The target was a bacterial CinA C-terminal domain-containing protein.

Target sequence: MNIEMEIGRLLTIKGLTLSIAESCTGGMVCSRITDVSGSSIYFTGGVIAYSNKIKIQMLGVKQEALDTHGAVSAQVAIEMAKGVRERYETNIGLAITGIAGPDGGSLQKPVGLVYLSLKPNTGETICKKCKFIGERKDIRIQSTQMMLEMLLEYLINGS

Starting minibinder sequence: MRDQFAFLQVDDESDYDRVLESLLRALATVPALRPDDDNVSTRRRDGFLYVRFRLPESATEEDFEAVVRRFAEDNPDVIVNFVEQLRAR

Predicted starting complex, target first:
């Protein structure tokens, strides 16, 4: 059973719903989730928040967080997850913001830097900082898979 | 102590055990990365190996880069990524 099917099984059994905010992954997480037939039972929807304007307008990310920490940061990832959960009125909100490259990196924020966040129905928001290696496609694939692993870990151990 | 995660892309699923053992050996060669009393837990799926372990909070990014170098000497075709779980408020 692949990870998407196991996630779907657990969400269904637990009666939990899910929404997703993506940036650098461009909809790949949503695509993986919806590969499961019947995923509409637990998956409400998502947004590709590719610009700061959309992060603010659609997800309620604060201008101060963007100014202070930048779009690729723990604070913005946390706010994106909280925002998507609130906007889509789901139990769980997921967020990804990062630098898939080949451009856009710096010494402080290199290509491959990705923050992943999960706002659960109860408890603290979980955030992971990743530094993925590879080409743009590899970074997006690894980010997608890590987000799914993070969700699965939460469903097994945290919910 | 904090939770630390390693995330590895493994091309051949028959290699999961060998790759995991090699990672643990590489971690053991860097003093700051020796796990303290923790059980190492693993999940393997879809050509990925996900490893959760606990480390001293003193571990630095340079320490992890040293592990990547040592691991790569034995496993040049395996991508290893260390993932940091951050505290939210």
């Amino acid at each position: 059973m692949n990870i998407e099917m196991e996630i779907g099984r657990l969400l269904t059994i637990k009666g939990l719903t899910l929404s997703i905010a993506e940036s650098c992954t461009g909809g790949m997480v949503c695509s993986r989730i919806t590969d499961v037939s019947g995923s509409s039972i637990y998956f409400t929807g998502g947004v590709i928040a590719y610009s700061n304007k959309i992060k603010i307008q659609m997800l309620g990310v604060k201008q101060e967080a963007l100014d202070t920490h930048g779009a690729v940061s723990a604070q913005v990832a946390i706010e994106m997850a909280k925002g998507v959960r609130e906007r889509y009125e789901t139990n769980i909100g997921l967020a990804i913001t990062g630098i898939a490259g080949p451009d856009g990196g710096s010494l402080q924020k290199p290509v491959g830097l990705v923050y992943l966040s999960l706002k659960p129905n109860t408890g603290e928001t979980i955030c992971k900082k990743c530094k993925f290696i590879g080409e743009r496609k590899d970074i997006r694939i690894q980010s997608t898979q890590m987000m799914l692993e993070m969700l699965l870990e939460y469903l097994i151990n945290g919910s | 102590m904090r939770d630390q995660f390693a995330f590895l892309q493994v091309d051949d699923e028959s290699d999961y055990d060998r790759v995991l053992e090699s990672l643990l050996r590489a971690l053991a060669t860097v003093p700051a990365l020796r796990p303290d009393d923790d059980n190492v837990s693993t999940r393997r799926r879809d050509g990925f190996l996900y490893v959760r372990f606990r480390l001293p909070e003193s571990a630095t990014e340079e320490d992890f880069e040293a592990v990547v170098r040592r691991f790569a000497e034995d496993n040049p075709d395996v991508i290893v990524n260390f993932v940091e779980q951050l505290r939210a408020r």

All structures and outcomes below were predicted computationally, and none was tested by experiment.

The first step was p.Asp46Asn+p.Phe48Tyr. In the binder, loop residue Asp46 lay near the like-charged target Glu4, and Phe48 in strand 3 rested on target Gln142 and Gln145. Predicted binding was essentially unchanged, and the starting design was kept. Tyr48 covered the same glutamines, suggesting that either aromatic ring suited the site, while Asn46 only grazed the target.

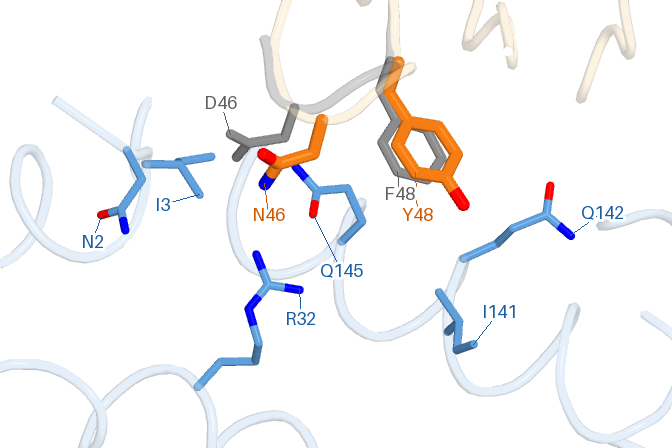
Edits p.Asp46Asn+p.Phe48Tyr near target Ile3, Arg32, Gln142 and Gln145, with old side chains in gray, new ones in orange and target residues in blue. These views use one predicted model apiece and draw its polar contacts as dashes; the text counts only contacts that most of the models share.

Next came p.Glu61Asp+p.Val80Tyr+p.Glu84Gly. Glu61 in helix 2 formed a salt bridge with target Lys131; in strand 4, Val80 brushed target Ile133 and Glu84 paired its backbone with target Lys129. Computed binding went down, and the edits were dropped. The model could not place this binder reliably, leaving the cause unclear, although a flexible glycine may have loosened the pairing strand.

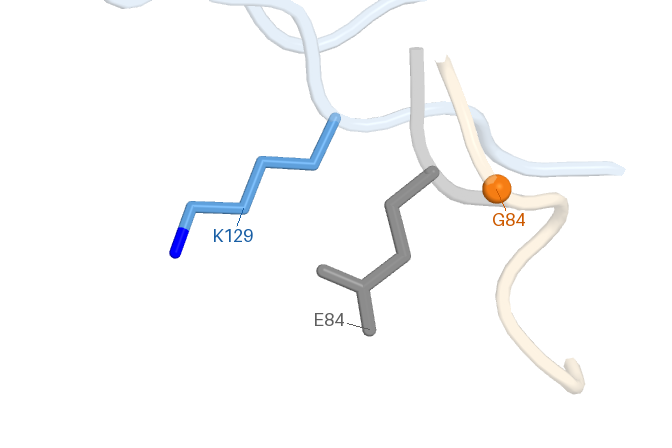
Edit p.Glu84Gly beside target Lys129.

Strand 1 received p.Arg2Lys+p.Phe7Leu. Arg2 had no lasting target contact, whereas Phe7 lay against target Phe132, Gln142, Gln145 and Met146. The modelled interaction got stronger, making this the best design so far. Lys2 stayed clear, Leu7 retained Gln145 and Met146, and binder Arg43 gained a salt bridge with target Glu153. The smaller hydrophobic side chain may have fitted the target helix more easily.

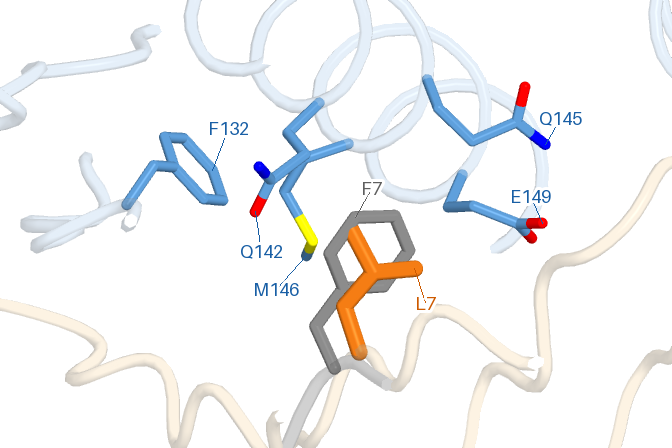
Edit p.Phe7Leu with target Phe132, Gln142, Gln145 and Met146.

The following step was p.Phe5Tyr+p.Glu13Arg+p.Asn81Gly. Phe5 touched target Lys128, Glu13 lay off the interface, and Asn81 in strand 4 contacted target Phe132 and hydrogen-bonded to Gln142. Predicted binding was greatly improved, and all three edits were carried forward. Tyr5 and Arg13 made no steady contact, while Gly81 bonded to Gln142 through its backbone. Binder Glu65 now formed a salt bridge with target Lys131, and binder Ile79 reached target Asp138. Removing a side chain at 81 possibly let the strand settle closer, but that edit was not tested alone.

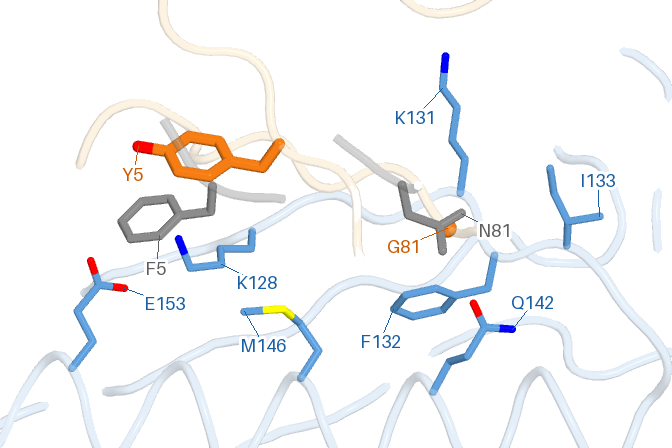
Edits p.Phe5Tyr+p.Asn81Gly with target Lys128, Phe132 and Gln142.

In p.Phe48Met+p.Glu65His+p.Arg89Tyr, the replaced residues were Phe48 on target Gln145, Glu65 paired with target Lys131, and the terminal Arg89, hydrogen-bonded to target Gln75. By the model, this variant was much less likely to bind, and it was discarded. Met48 still reached Gln145, but His65 lost Lys131 and Tyr89 only skimmed target Glu124. Losing the salt bridge and the flat ring may both have mattered.

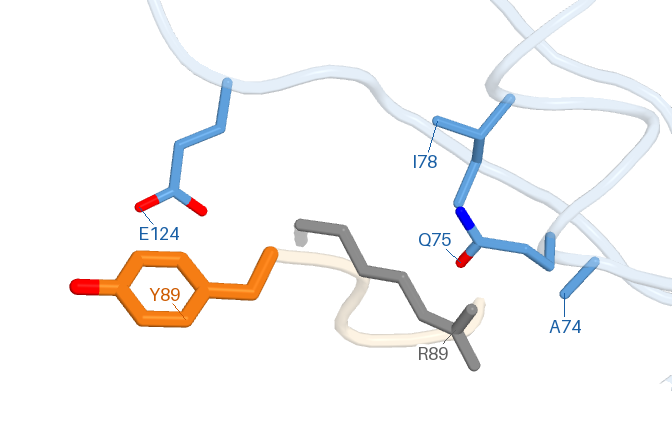
Edit p.Arg89Tyr with target Gln75 and Glu124.

The edits p.Phe48Ile+p.Glu84Tyr revisited Phe48, on target Gln145, and Glu84, backbone-paired with target Lys129. The modelled interaction got much weaker, so neither was retained. Ile48 kept its contact, and Tyr84 preserved the pairing while adding packing against target Lys129 and Lys131. These contacts did not explain the decline; a branched side chain may have replaced the ring poorly, or the lysines may have favored an acidic neighbor.

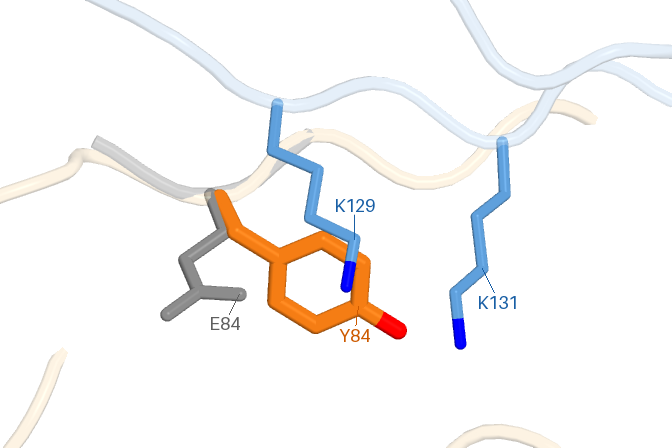
Edit p.Glu84Tyr with target Lys129 and Lys131.

The step p.Arg43Val+p.Tyr50Leu+p.Arg89Asn replaced Arg43 in strand 2, salt-bridged to target Glu149, Tyr50 in strand 3, lying on target Met146, and Arg89, bonded to target Gln75. Computed binding stayed about level, and the best design so far stood. Val43 and Asn89 had only marginal contacts, while Leu50 covered Met146 and Glu149. Either the arginine contacts were dispensable or the leucine offset their loss.

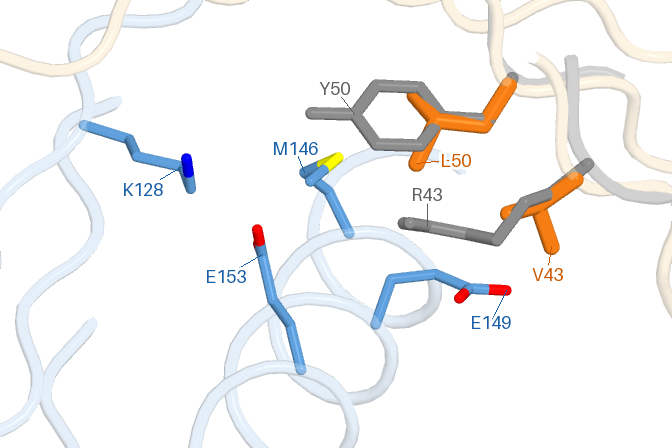
Edits p.Arg43Val+p.Tyr50Leu with target Met146, Glu149 and Glu153.

Two phenylalanines were exchanged in p.Phe48Glu+p.Phe82Tyr. Phe48 touched target Gln145, and Phe82 in strand 4 both packed against target Lys131 and paired with its backbone. Predicted binding was sharply reduced, and the edits were set aside. No reliable binding arrangement emerged. Placing a charge where a ring had covered the target helix was a plausible cause, though Tyr82 could not be excluded.

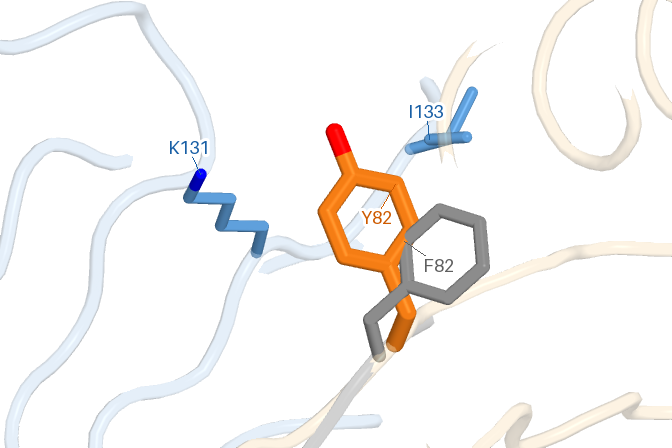
Edit p.Phe82Tyr with target Lys131 and Ile133.

With p.Arg45Asn+p.Val83Trp, the edits fell on Arg45 in strand 2, which touched target Ile3 and formed a salt bridge with Glu149, and Val83, seated on target Lys128, Cys130 and Met146. The variant was less likely to bind, by the model, and was not kept. Asn45 barely reached the target. Trp83 met the same partners as valine, so its bulk may simply have crowded the site.

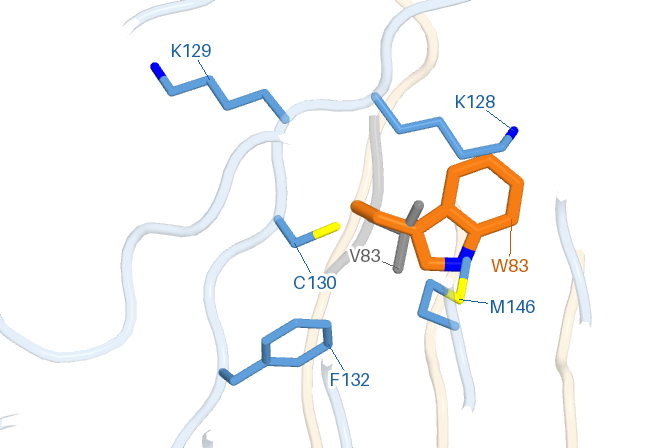
Edit p.Val83Trp with target Lys128, Cys130 and Met146.

Arg45, with its contacts to target Ile3 and Glu149, changed again in p.Arg45Thr+p.Gln85Asn, together with Gln85, which touched target Ile126 and hydrogen-bonded to Lys128. Computed binding went up, and this became the best design so far. Thr45 packed against target Met1 and Ile3 and hydrogen-bonded to Gln145 and Glu149, while Asn85 kept the Lys128 bond. Binder Arg43 also gained target Met1 and Leu152. Threonine's methyl and hydroxyl groups probably suited this partly hydrophobic, partly polar patch.

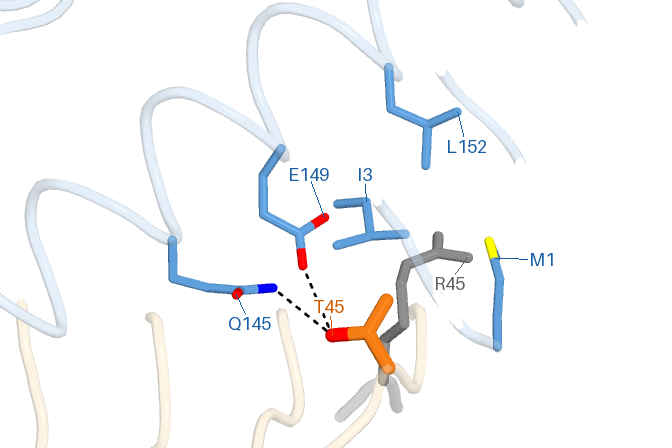
Edit p.Arg45Thr with target Met1, Ile3, Gln145 and Glu149.

The next step, p.Arg44His+p.Glu84Lys, altered Arg44, which grazed target Met1, and Glu84, the backbone partner of target Lys129. The modelled interaction weakened, and both edits were dropped. His44 made no steady contact, and binder Thr45 lost its bond to target Gln145. Lys84 maintained the pairing but put positive charge near target Lys129 and Lys131, which was probably unfavorable.

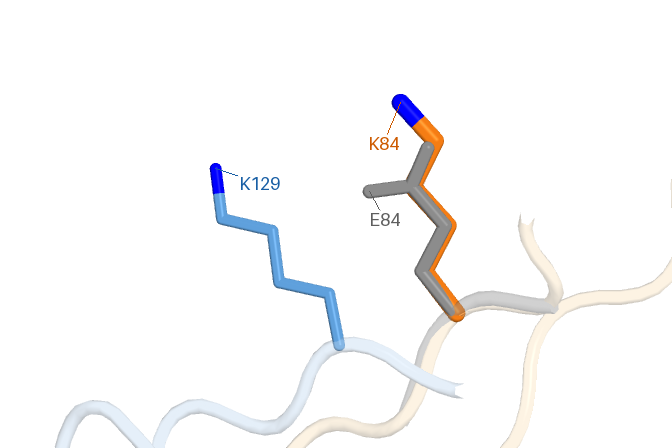
Edit p.Glu84Lys beside target Lys129.

In p.Thr45Lys+p.Tyr50Phe+p.Ile79Arg, the original Thr45 sat among target Met1, Ile3, Gln145 and Glu149; Tyr50 had covered target Met146 and Glu149, and Ile79 had touched target Asp138. Predicted binding fell steeply, and the variant was discarded. Lys45 and Arg79 formed salt bridges with target Glu6 and Asp138, respectively, but Lys45 lost Gln145 and Glu149, and Phe50 retained only Met146. The new charge pairs apparently did not compensate for the lost fit along the helix.

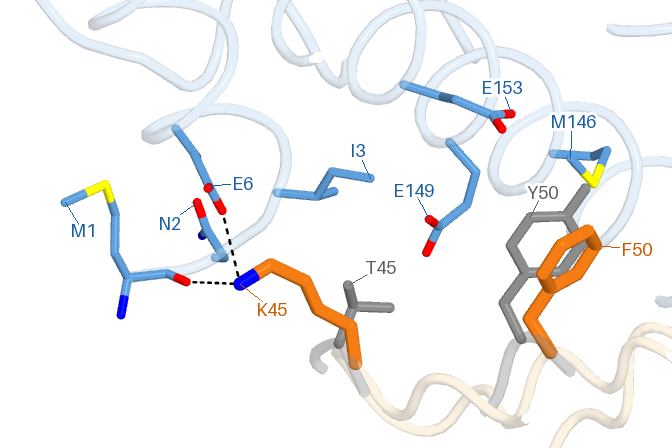
Edits p.Thr45Lys+p.Tyr50Phe with target Met1, Ile3, Glu6, Met146 and Glu149.

The combination p.Gln9Val+p.Arg44Tyr+p.Glu65Lys followed. Gln9 lightly touched target Ile141 and Gln142, Arg44 brushed target Met1, and Glu65 was salt-bridged to target Lys131. Computed binding went down markedly, so the best design so far remained. Val9 packed against Gln142, but Tyr44 and Lys65 had no stable partners. Charge reversal opposite Lys131 was a likely contributor, consistent with the earlier His65 variant.

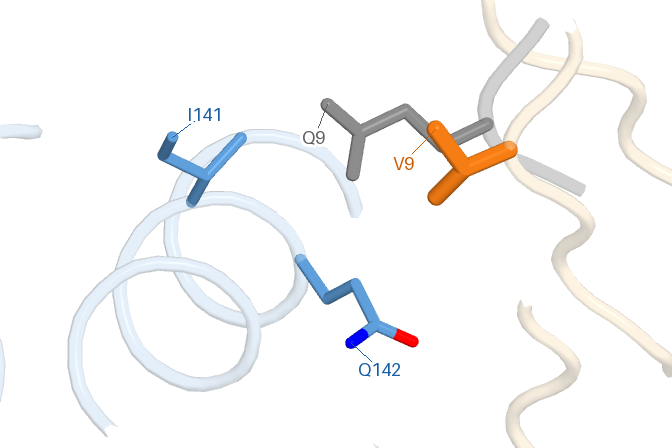
Edit p.Gln9Val with target Ile141 and Gln142.

The step p.Phe48Ala+p.Asn85Glu replaced Phe48, now lying on target Ile141 and Gln145, and Asn85, hydrogen-bonded to target Lys128. The model rated binding much less likely, and neither edit was kept. Ala48 lost both contacts, probably because it was too small to reach them. Glu85 formed no salt bridge with Lys128 despite its complementary charge.

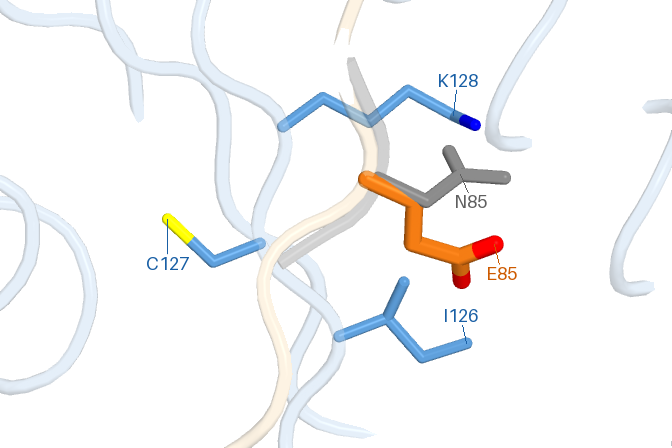
Edit p.Asn85Glu with target Ile126, Cys127 and Lys128.

Next, p.Leu7Phe+p.Arg25Ala+p.Pro31Glu restored the original residue in place of Leu7, which touched target Gln142 and Gln145, and changed two positions away from the interface. Predicted binding was reduced, and the edits were dropped. Phe7 lay against target Gln145, Met146 and Glu149, while binder Thr45 lost its Gln145 bond. This again suggested a preference for leucine, although Ala25 and Glu31, still out of contact, could have affected the binder's fold.

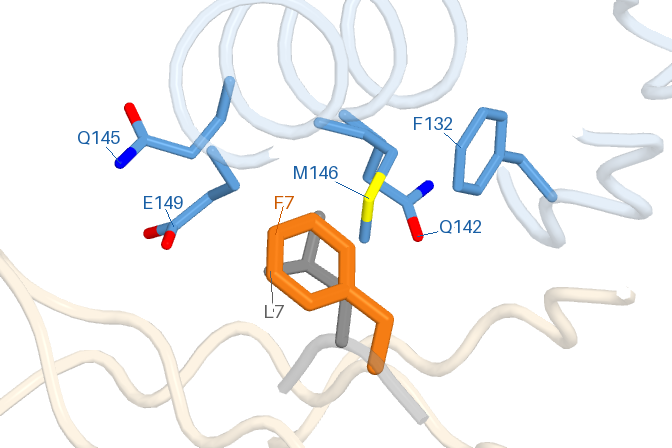
Edit p.Leu7Phe with target Gln142, Gln145, Met146 and Glu149.

In p.Thr42Asp+p.Phe82Thr, Thr42 in strand 2 had no steady contact, whereas Phe82 met target Lys131 with both ring and backbone. The modelled interaction got stronger, and both edits were retained. Asp42 remained off the interface, and Thr82 kept the backbone pairing. Binder Glu65 now packed against Lys131, and binder Arg69 moved from near that lysine onto target Ile133. A small, strand-favoring threonine may have made room for helix 2.

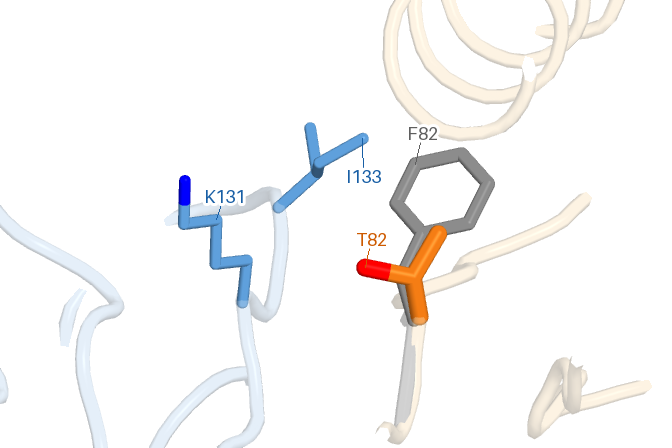
Edit p.Phe82Thr with target Lys131 and Ile133.

That step produced the best design overall, with a confidently modelled interface and predicted binding greatly improved over the start. It carried p.Arg2Lys+p.Phe5Tyr+p.Phe7Leu+p.Glu13Arg+p.Thr42Asp+p.Arg45Thr+p.Asn81Gly+p.Phe82Thr+p.Gln85Asn.

Final sequence: MKDQYALLQVDDRSDYDRVLESLLRALATVPALRPDDDNVSDRRTDGFLYVRFRLPESATEEDFEAVVRRFAEDNPDVIVGTVENLRAR

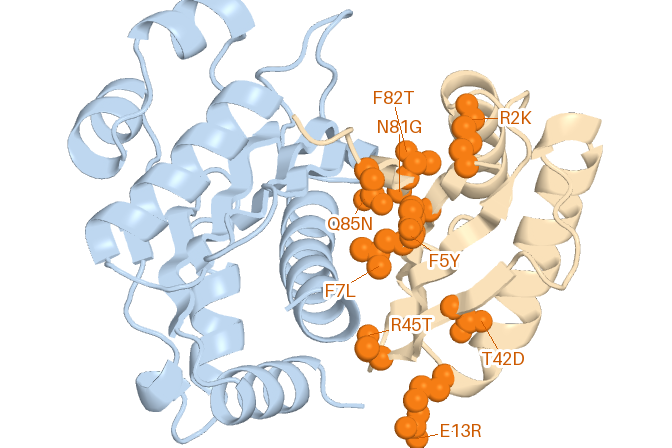
The final complex, with the target in pale blue, the binder in pale orange and side chains that differ from the start as orange spheres.

For this target, the predictions favored a binder that paired with the exposed strand and covered the adjacent helix. Binder Val80, Thr82, Glu84 and Leu86 made backbone hydrogen bonds with target Ile133, Lys131, Lys129 and Cys127, respectively. Small residues were favored at binder positions 81 to 83, a neutral amide at 85 facing target Lys128, and glutamates at 65 and 84 near the target's lysines. Against the target helix from Ile141 to Glu149, the model preferred leucine at binder position 7, threonine at 45, an aromatic ring at 48, and tyrosine or leucine at 50.

Because edits were always combined, these preferences remained inferences. The predictions argued against non-aromatic residues at 48, replacing either glutamate, tryptophan at 83, and trading the close fit of Thr45 for a long, charged side chain.